A minibinder against a Cytobacillus head-tail adaptor protein

The binder covered a surface of the Cytobacillus head-tail adaptor protein formed by the N-terminal tail, several strands with their adjoining loops, and a helix. Lysines and arginines were plentiful there, interspersed with polar and aromatic side chains. The binder, a 65-residue miniprotein, met this surface mainly through its first helix, with further contacts from its N-terminal loop and third helix.

Target sequence: MKKDKTGYIYTQVVLRDEEGNVITDDYGRPVMDYIPNIPFIIRSWQPYSPQMASDRYAIRVPEVNYRFFSDPDDRLDFKVRFSFRGNDYRIEYPLKYERHYEILITELKK

Starting binder sequence: SPDLPDEDWDAIEDAFYNTRFESGVTDAEEIYPLVIAATSDLDVSEADIKAVLDEYIAEYPDENQ

Modelled complex:
Amino acid sequence: MKKDKTGYIYTQVVLRDEEGNVITDDYGRPVMDYIPNIPFIIRSWQPYSPQMASDRYAIRVPEVNYRFFSDPDDRLDFKVRFSFRGNDYRIEYPLKYERHYEILITELKK
Amino acid sequence: SPDLPDEDWDAIEDAFYNTRFESGVTDAEEIYPLVIAATSDLDVSEADIKAVLDEYIAEYPDENQ
Repeated sequence: MKKDKTGYIYTQVVLRDEEGNVITDDYGRPVMDYIPNIPFIIRSWQPYSPQMASDRYAIRVPEVNYRFFSDPDDRLDFKVRFSFRGNDYRIEYPLKYERHYEILITELKK
Repeated sequence: SPDLPDEDWDAIEDAFYNTRFESGVTDAEEIYPLVIAATSDLDVSEADIKAVLDEYIAEYPDENQ
């Protein structure tokens, strides 16, 4: 039985203490964090390159090292950060077709 | 659906997506032999490969219907 490949889109979340209270700054504003939060399904995930992107899509994307396929998902857009299998990635170019996306991404080094 | 290791599922999935969307092959009767050839190094029967492919093909109906 197939296991889904799951990525997690980074979003801002409100920081809370161990009792669940909102942590605020000196001006009473909530302190935010930026964490891998919203799950999505990754279909095919393959090594990729700027040359392959140029050959296949006629686009210039100099910082691409993977491509993945997915269902259409408006959350998967330019510069969106996500986590997958313990690494962080950024979407460099989402090719949005009617029934699927082909998404070019770069790995973000720590 | 077939009970296969994740790595075999992923290899068949990659071959399907490459055939269907990179190569533009939409007819199931053409997809089957291409994916079977592309996954010939897997220890997976043709019947199981076809069963996996039928799930993916159902998600992307032939546009010529």

All structures and binding effects described here were computed, not measured. Each mutant was built from the running best, initially the starting binder, and compared with it. Mutations always refer to the binder.

With E13->D, in the first helix, predicted binding was greatly reduced. The glutamate had formed salt bridges with target K2 and K5 while lying against R43 and S44. Aspartate kept the salt bridges but lost the close fit against R43 and S44. Since the charge was preserved, the shorter reach was the likely cause.

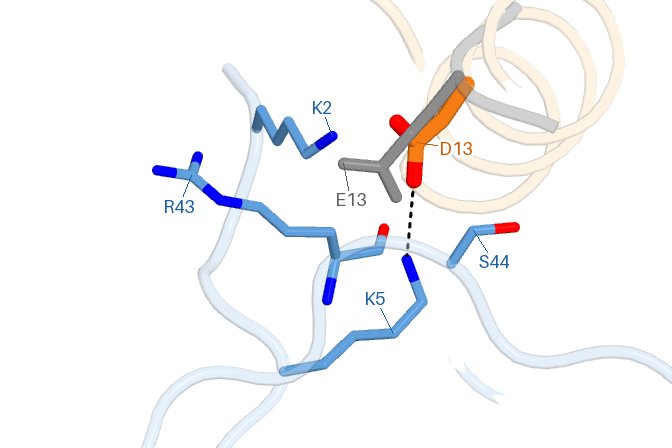
E13->D, with the old side chain in gray, the new one in orange, and target K2, K5, R43 and S44 in blue. Here and below, any dashes link polar atoms that lie close in one sampled model; a bond that most other predictions lack is treated as absent in the text.

The neighboring mutation D14->W was computed to be highly unfavorable. The aspartate had been hydrogen-bonded to target S44, and with tryptophan the binder could not be placed reliably. A bulky indole probably suited this polar loop poorly and could not stand in for the carboxylate as an acceptor.

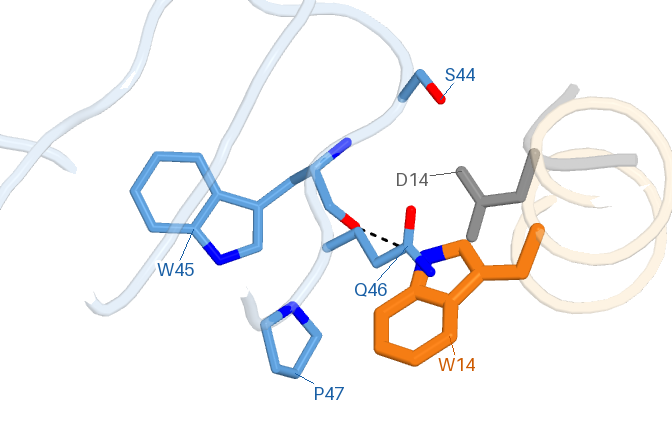
D14->W beside target S44, W45, Q46 and P47.

Computed binding went down sharply with Y17->R, one turn along the helix. The tyrosine had rested against target R43, S44 and F69, whereas the mutant had no well-defined binding mode. Arginine removed the aromatic ring and may also have brought positive charge too close to R43.

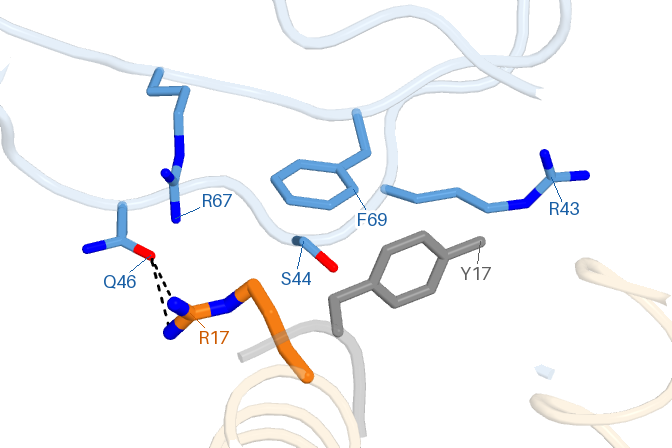
Y17->R with target R43, S44, Q46, R67 and F69.

E22->K, farther along the same helix, was expected to reduce affinity severely. The glutamate had lain against target R56 and formed a salt bridge with R67. Lysine left the arrangement of the complex uncertain, plausibly because these arginines repelled it.

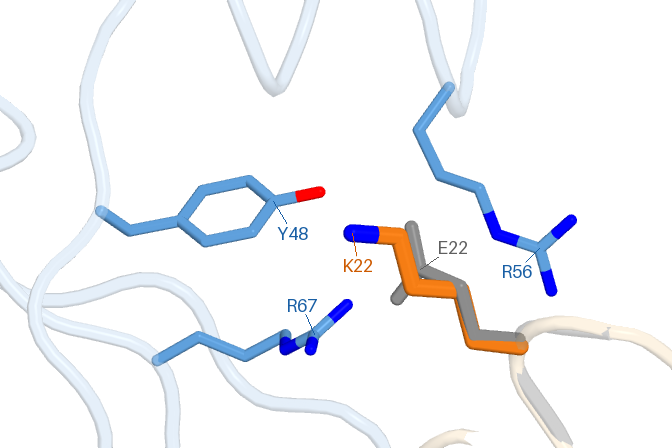
E22->K, laid onto the earlier design's pose, with target Y48, R56 and R67.

For Y17->L, predicted binding was much reduced. Leucine carried no charge, yet it too gave no dependable model of the complex. Together with the arginine mutant, this suggested that the target's R43, S44 and F69 needed the broad, flat ring of tyrosine, which an aliphatic side chain could not imitate.

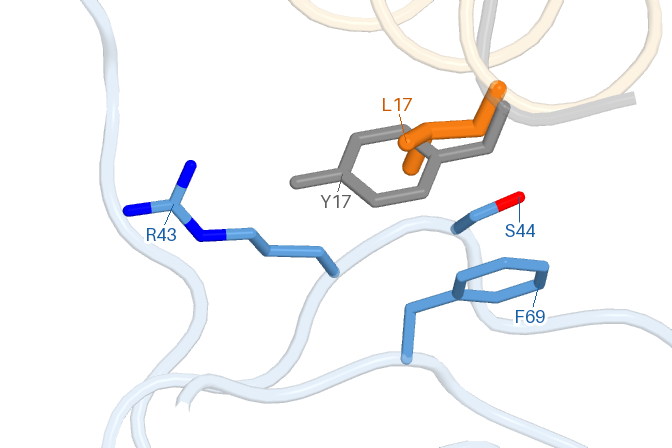
Y17->L with target R43, S44 and F69.

F21->L, also in the first helix, was computed to be strongly unfavorable. The phenylalanine had nestled against target F69 and H100, with a backbone hydrogen bond to R56. The leucine mutant found no convincing position on the target. Its backbone could in principle have made the same bond, so the loss of contact between aromatic rings seemed the better explanation.

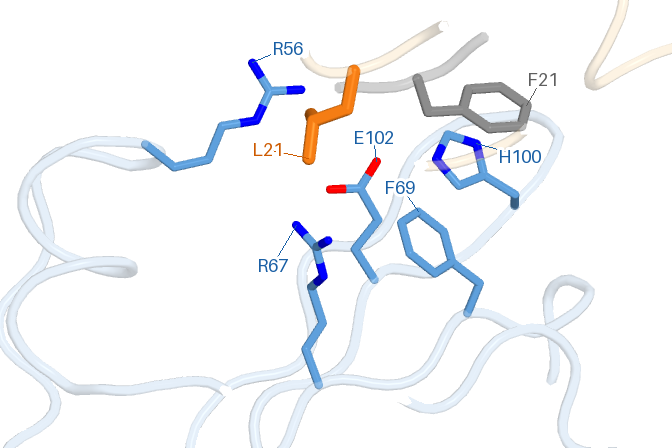
F21->L, laid onto the earlier design's pose, with target R56, R67, F69, H100 and E102.

W9->A, early in the first helix, left predicted binding essentially unchanged. The tryptophan had leaned on target M1 and K2, while alanine touched K3. Binder S1, L4 and D6 picked up contacts with the target's tail, and binder E13 lost its salt bridge to K2. The tail apparently could settle in more than one way, making the large ring dispensable. The starting design remained the running best.

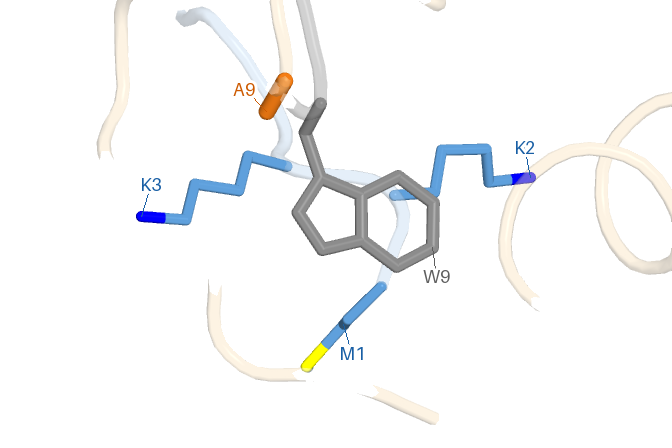
W9->A with target M1, K2 and K3.

In the third helix, E59->Y was expected to enhance affinity. The glutamate had formed a salt bridge with target R43. Tyrosine lay against both R43 and D71 and hydrogen-bonded to each, so a ring with a polar tip may have suited these oppositely charged residues better than a carboxylate. Elsewhere, binder E22 gained a salt bridge with target R56, and binder E13 lost its link to K2. This mutant became the running best.

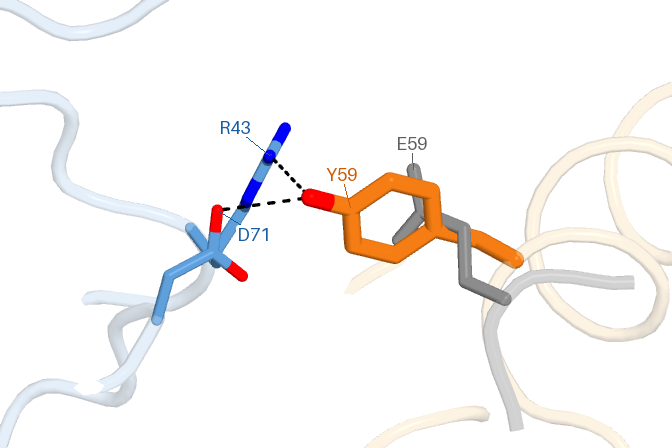
E59->Y with target R43 and D71.

On this background, W9->L made no appreciable difference to computed binding. Leucine stayed against target K2 but gave up the tryptophan's contact with M1. As with alanine, the size of this side chain seemed to matter little, and the mutation was not kept.

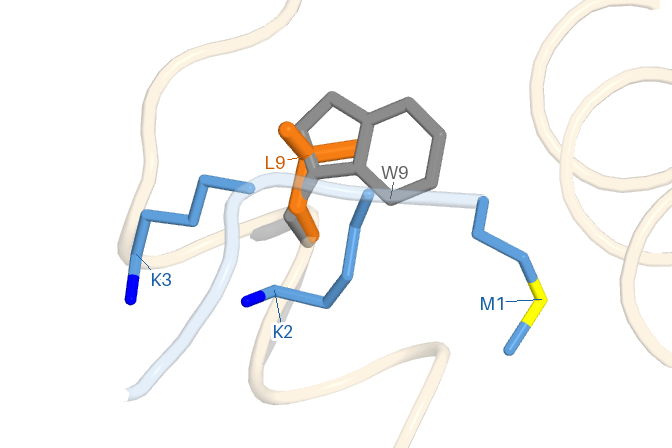
W9->L with target M1, K2 and K3.

When E22->K was introduced alongside Y59, computed binding went far down. In the running best, the glutamate formed salt bridges with target R56 and R67, and reversing its charge again left no trustworthy complex. The tyrosine in the third helix evidently could not offset a mismatch here.

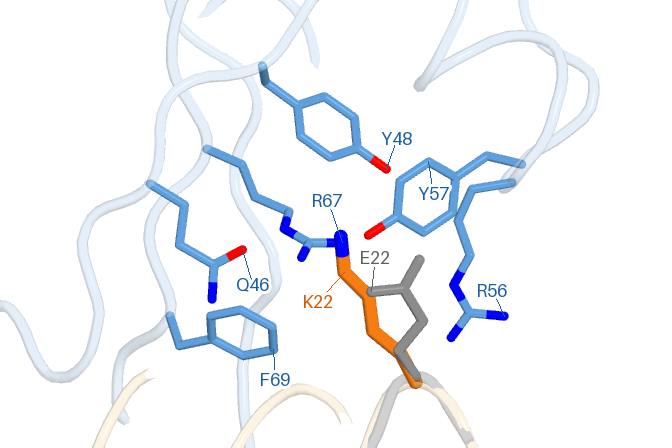
E22->K, laid onto the earlier design's pose, with target Q46, Y48, R56, Y57, R67 and F69.

D6->W, near the start of the first helix, was computed to be very unfavorable. The aspartate had no persistent target contact in the running best, although it had touched K3 in the starting design, and the mutant could not be positioned with any certainty. The contacts did not explain so large an effect.

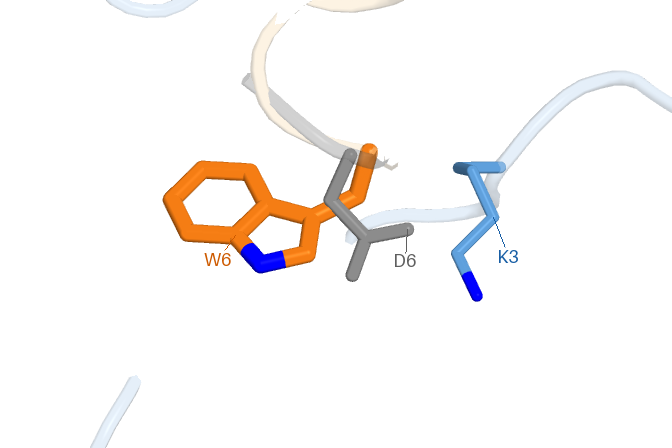
D6->W, laid onto the earlier design's pose, with target K3.

Predicted binding was improved by E13->Q. Glutamine exchanged the salt bridge with target K5 for a hydrogen bond and, unlike aspartate, kept the fit against R43 and S44. This suggested that length mattered more than charge at this position. Binder P2 and L4 also gained backbone hydrogen bonds with target K2 and K3, respectively, while binder Y59 lost its hydrogen bond to R43. The running best now carried E13->Q/E59->Y.

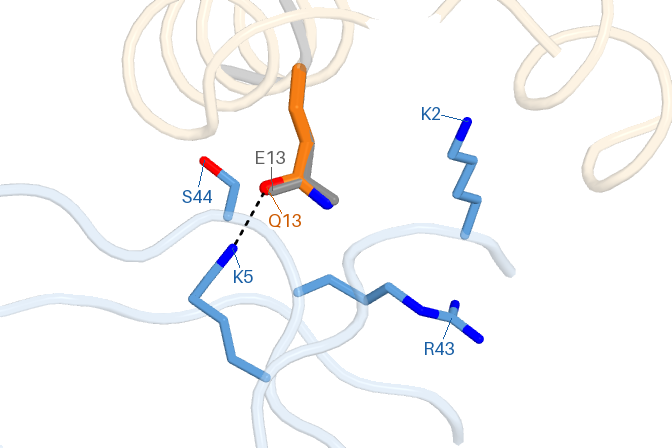
E13->Q with target K2, K5, R43 and S44.

Computed binding went up with E22->D. In the running best, the glutamate lay against target R56 and R67 and had a backbone hydrogen bond to R56, but its salt bridge was with R67 alone. Aspartate formed salt bridges with both arginines. The shorter side chain perhaps placed the charge better between them, enough to outweigh its closeness to the target's negatively charged E102. The mutation was carried forward, giving E13->Q/E22->D/E59->Y.

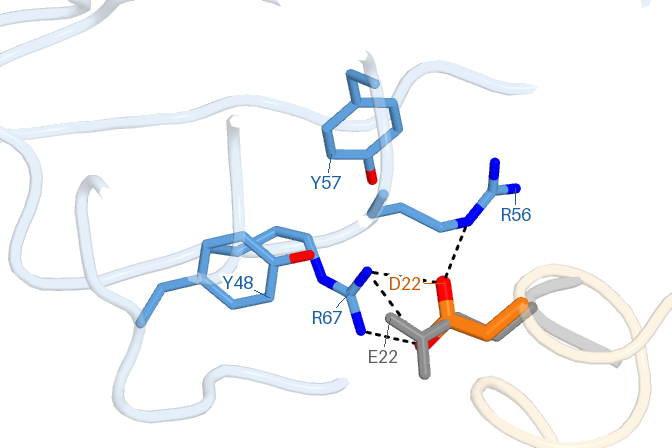
E22->D with target Y48, R56, Y57 and R67.

D22->W was expected to reduce affinity substantially. Tryptophan lay against target R56, but the aspartate's salt bridges disappeared, as did a hydrogen bond between binder N18 and target R67. Contact between a ring and an arginine appeared to be a poor substitute for negative charge at this site.

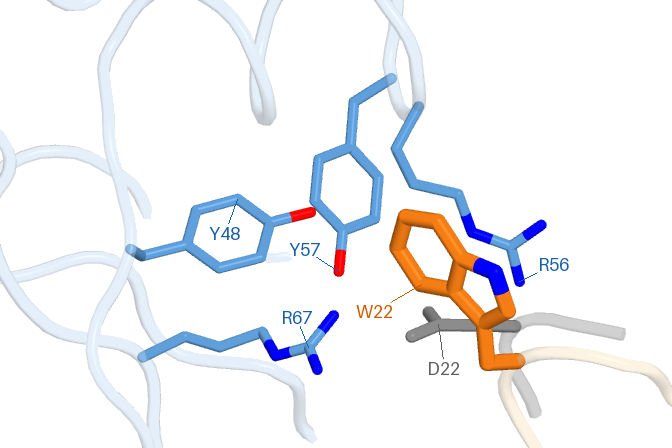
D22->W with target Y48, R56, Y57 and R67.

With D6->E, predicted binding was markedly reduced. The aspartate had by now formed a salt bridge with target K3. Glutamate paired with target R85 instead, and the backbone hydrogen bond between binder L4 and K3 was lost. Given the tryptophan result, larger side chains here may have disturbed the way the two N-terminal segments met.

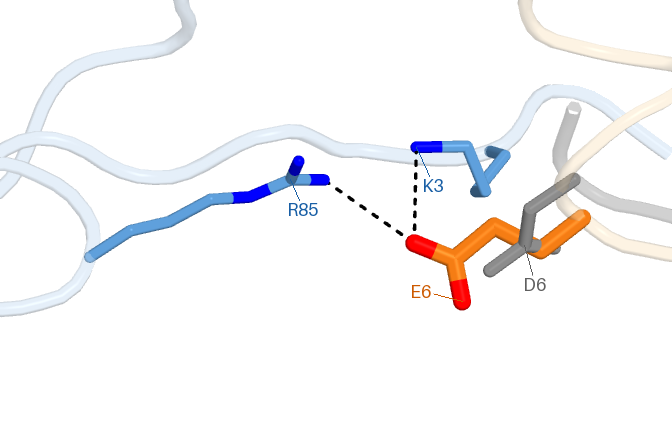
D6->E with target K3 and R85.

Y59->L was computed to be unfavorable. The tyrosine had lain against target M1, R43 and D71 and hydrogen-bonded to D71, whereas leucine touched only M1. Binder Y60 gained a contact with target H100, but binder P2 lost its backbone hydrogen bond to K2. Hydrophobicity alone seemed insufficient without the ring and its hydroxyl, and tyrosine was retained.

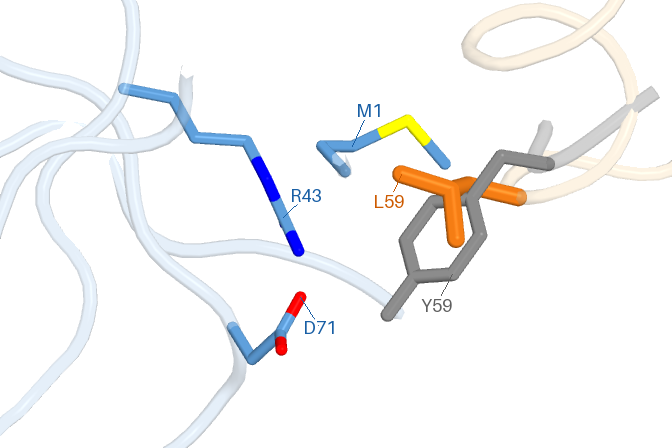
Y59->L with target M1, R43 and D71.

The best design overall carried E13->Q/E22->D/E59->Y. Its predicted binding was greatly improved over the starting binder, and its interface was modelled with confidence.

Final binder sequence: SPDLPDEDWDAIQDAFYNTRFDSGVTDAEEIYPLVIAATSDLDVSEADIKAVLDEYIAYYPDENQ

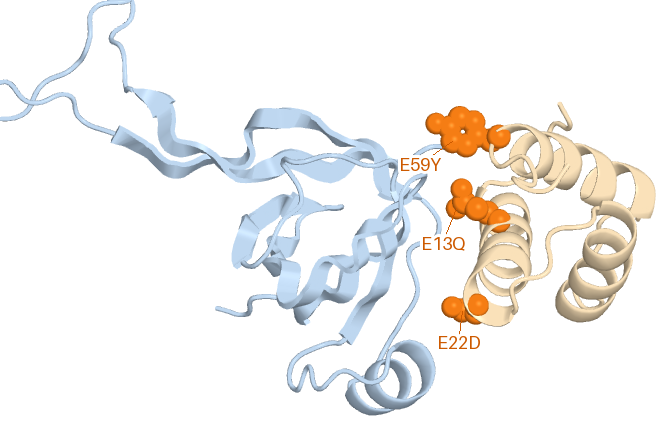
The whole final complex, with the target in pale blue, the binder in pale orange, and the side chains that differ from the start as orange spheres.

Taken together, the predictions favored a first helix with aromatic rings at binder Y17 and F21, facing the target surface formed by R43, S44, F69 and H100. Around these rings, they favored a side chain of glutamine's length at binder position 13 to reach target K5, R43 and S44, an aspartate at 14 to hydrogen-bond with S44, and an acid at 22, preferably aspartate, to pair with R56 and R67. Aspartate was also preferred at binder position 6, near target K3, and tyrosine at 59, against R43 and D71. Binder position 9 tolerated smaller side chains. The changes to avoid, according to the predictions, were leucine in place of the rings at 17, 21 or 59, positive charge at 17 or 22, tryptophan at 6, 14 or 22, shortening at 13 and lengthening at 6.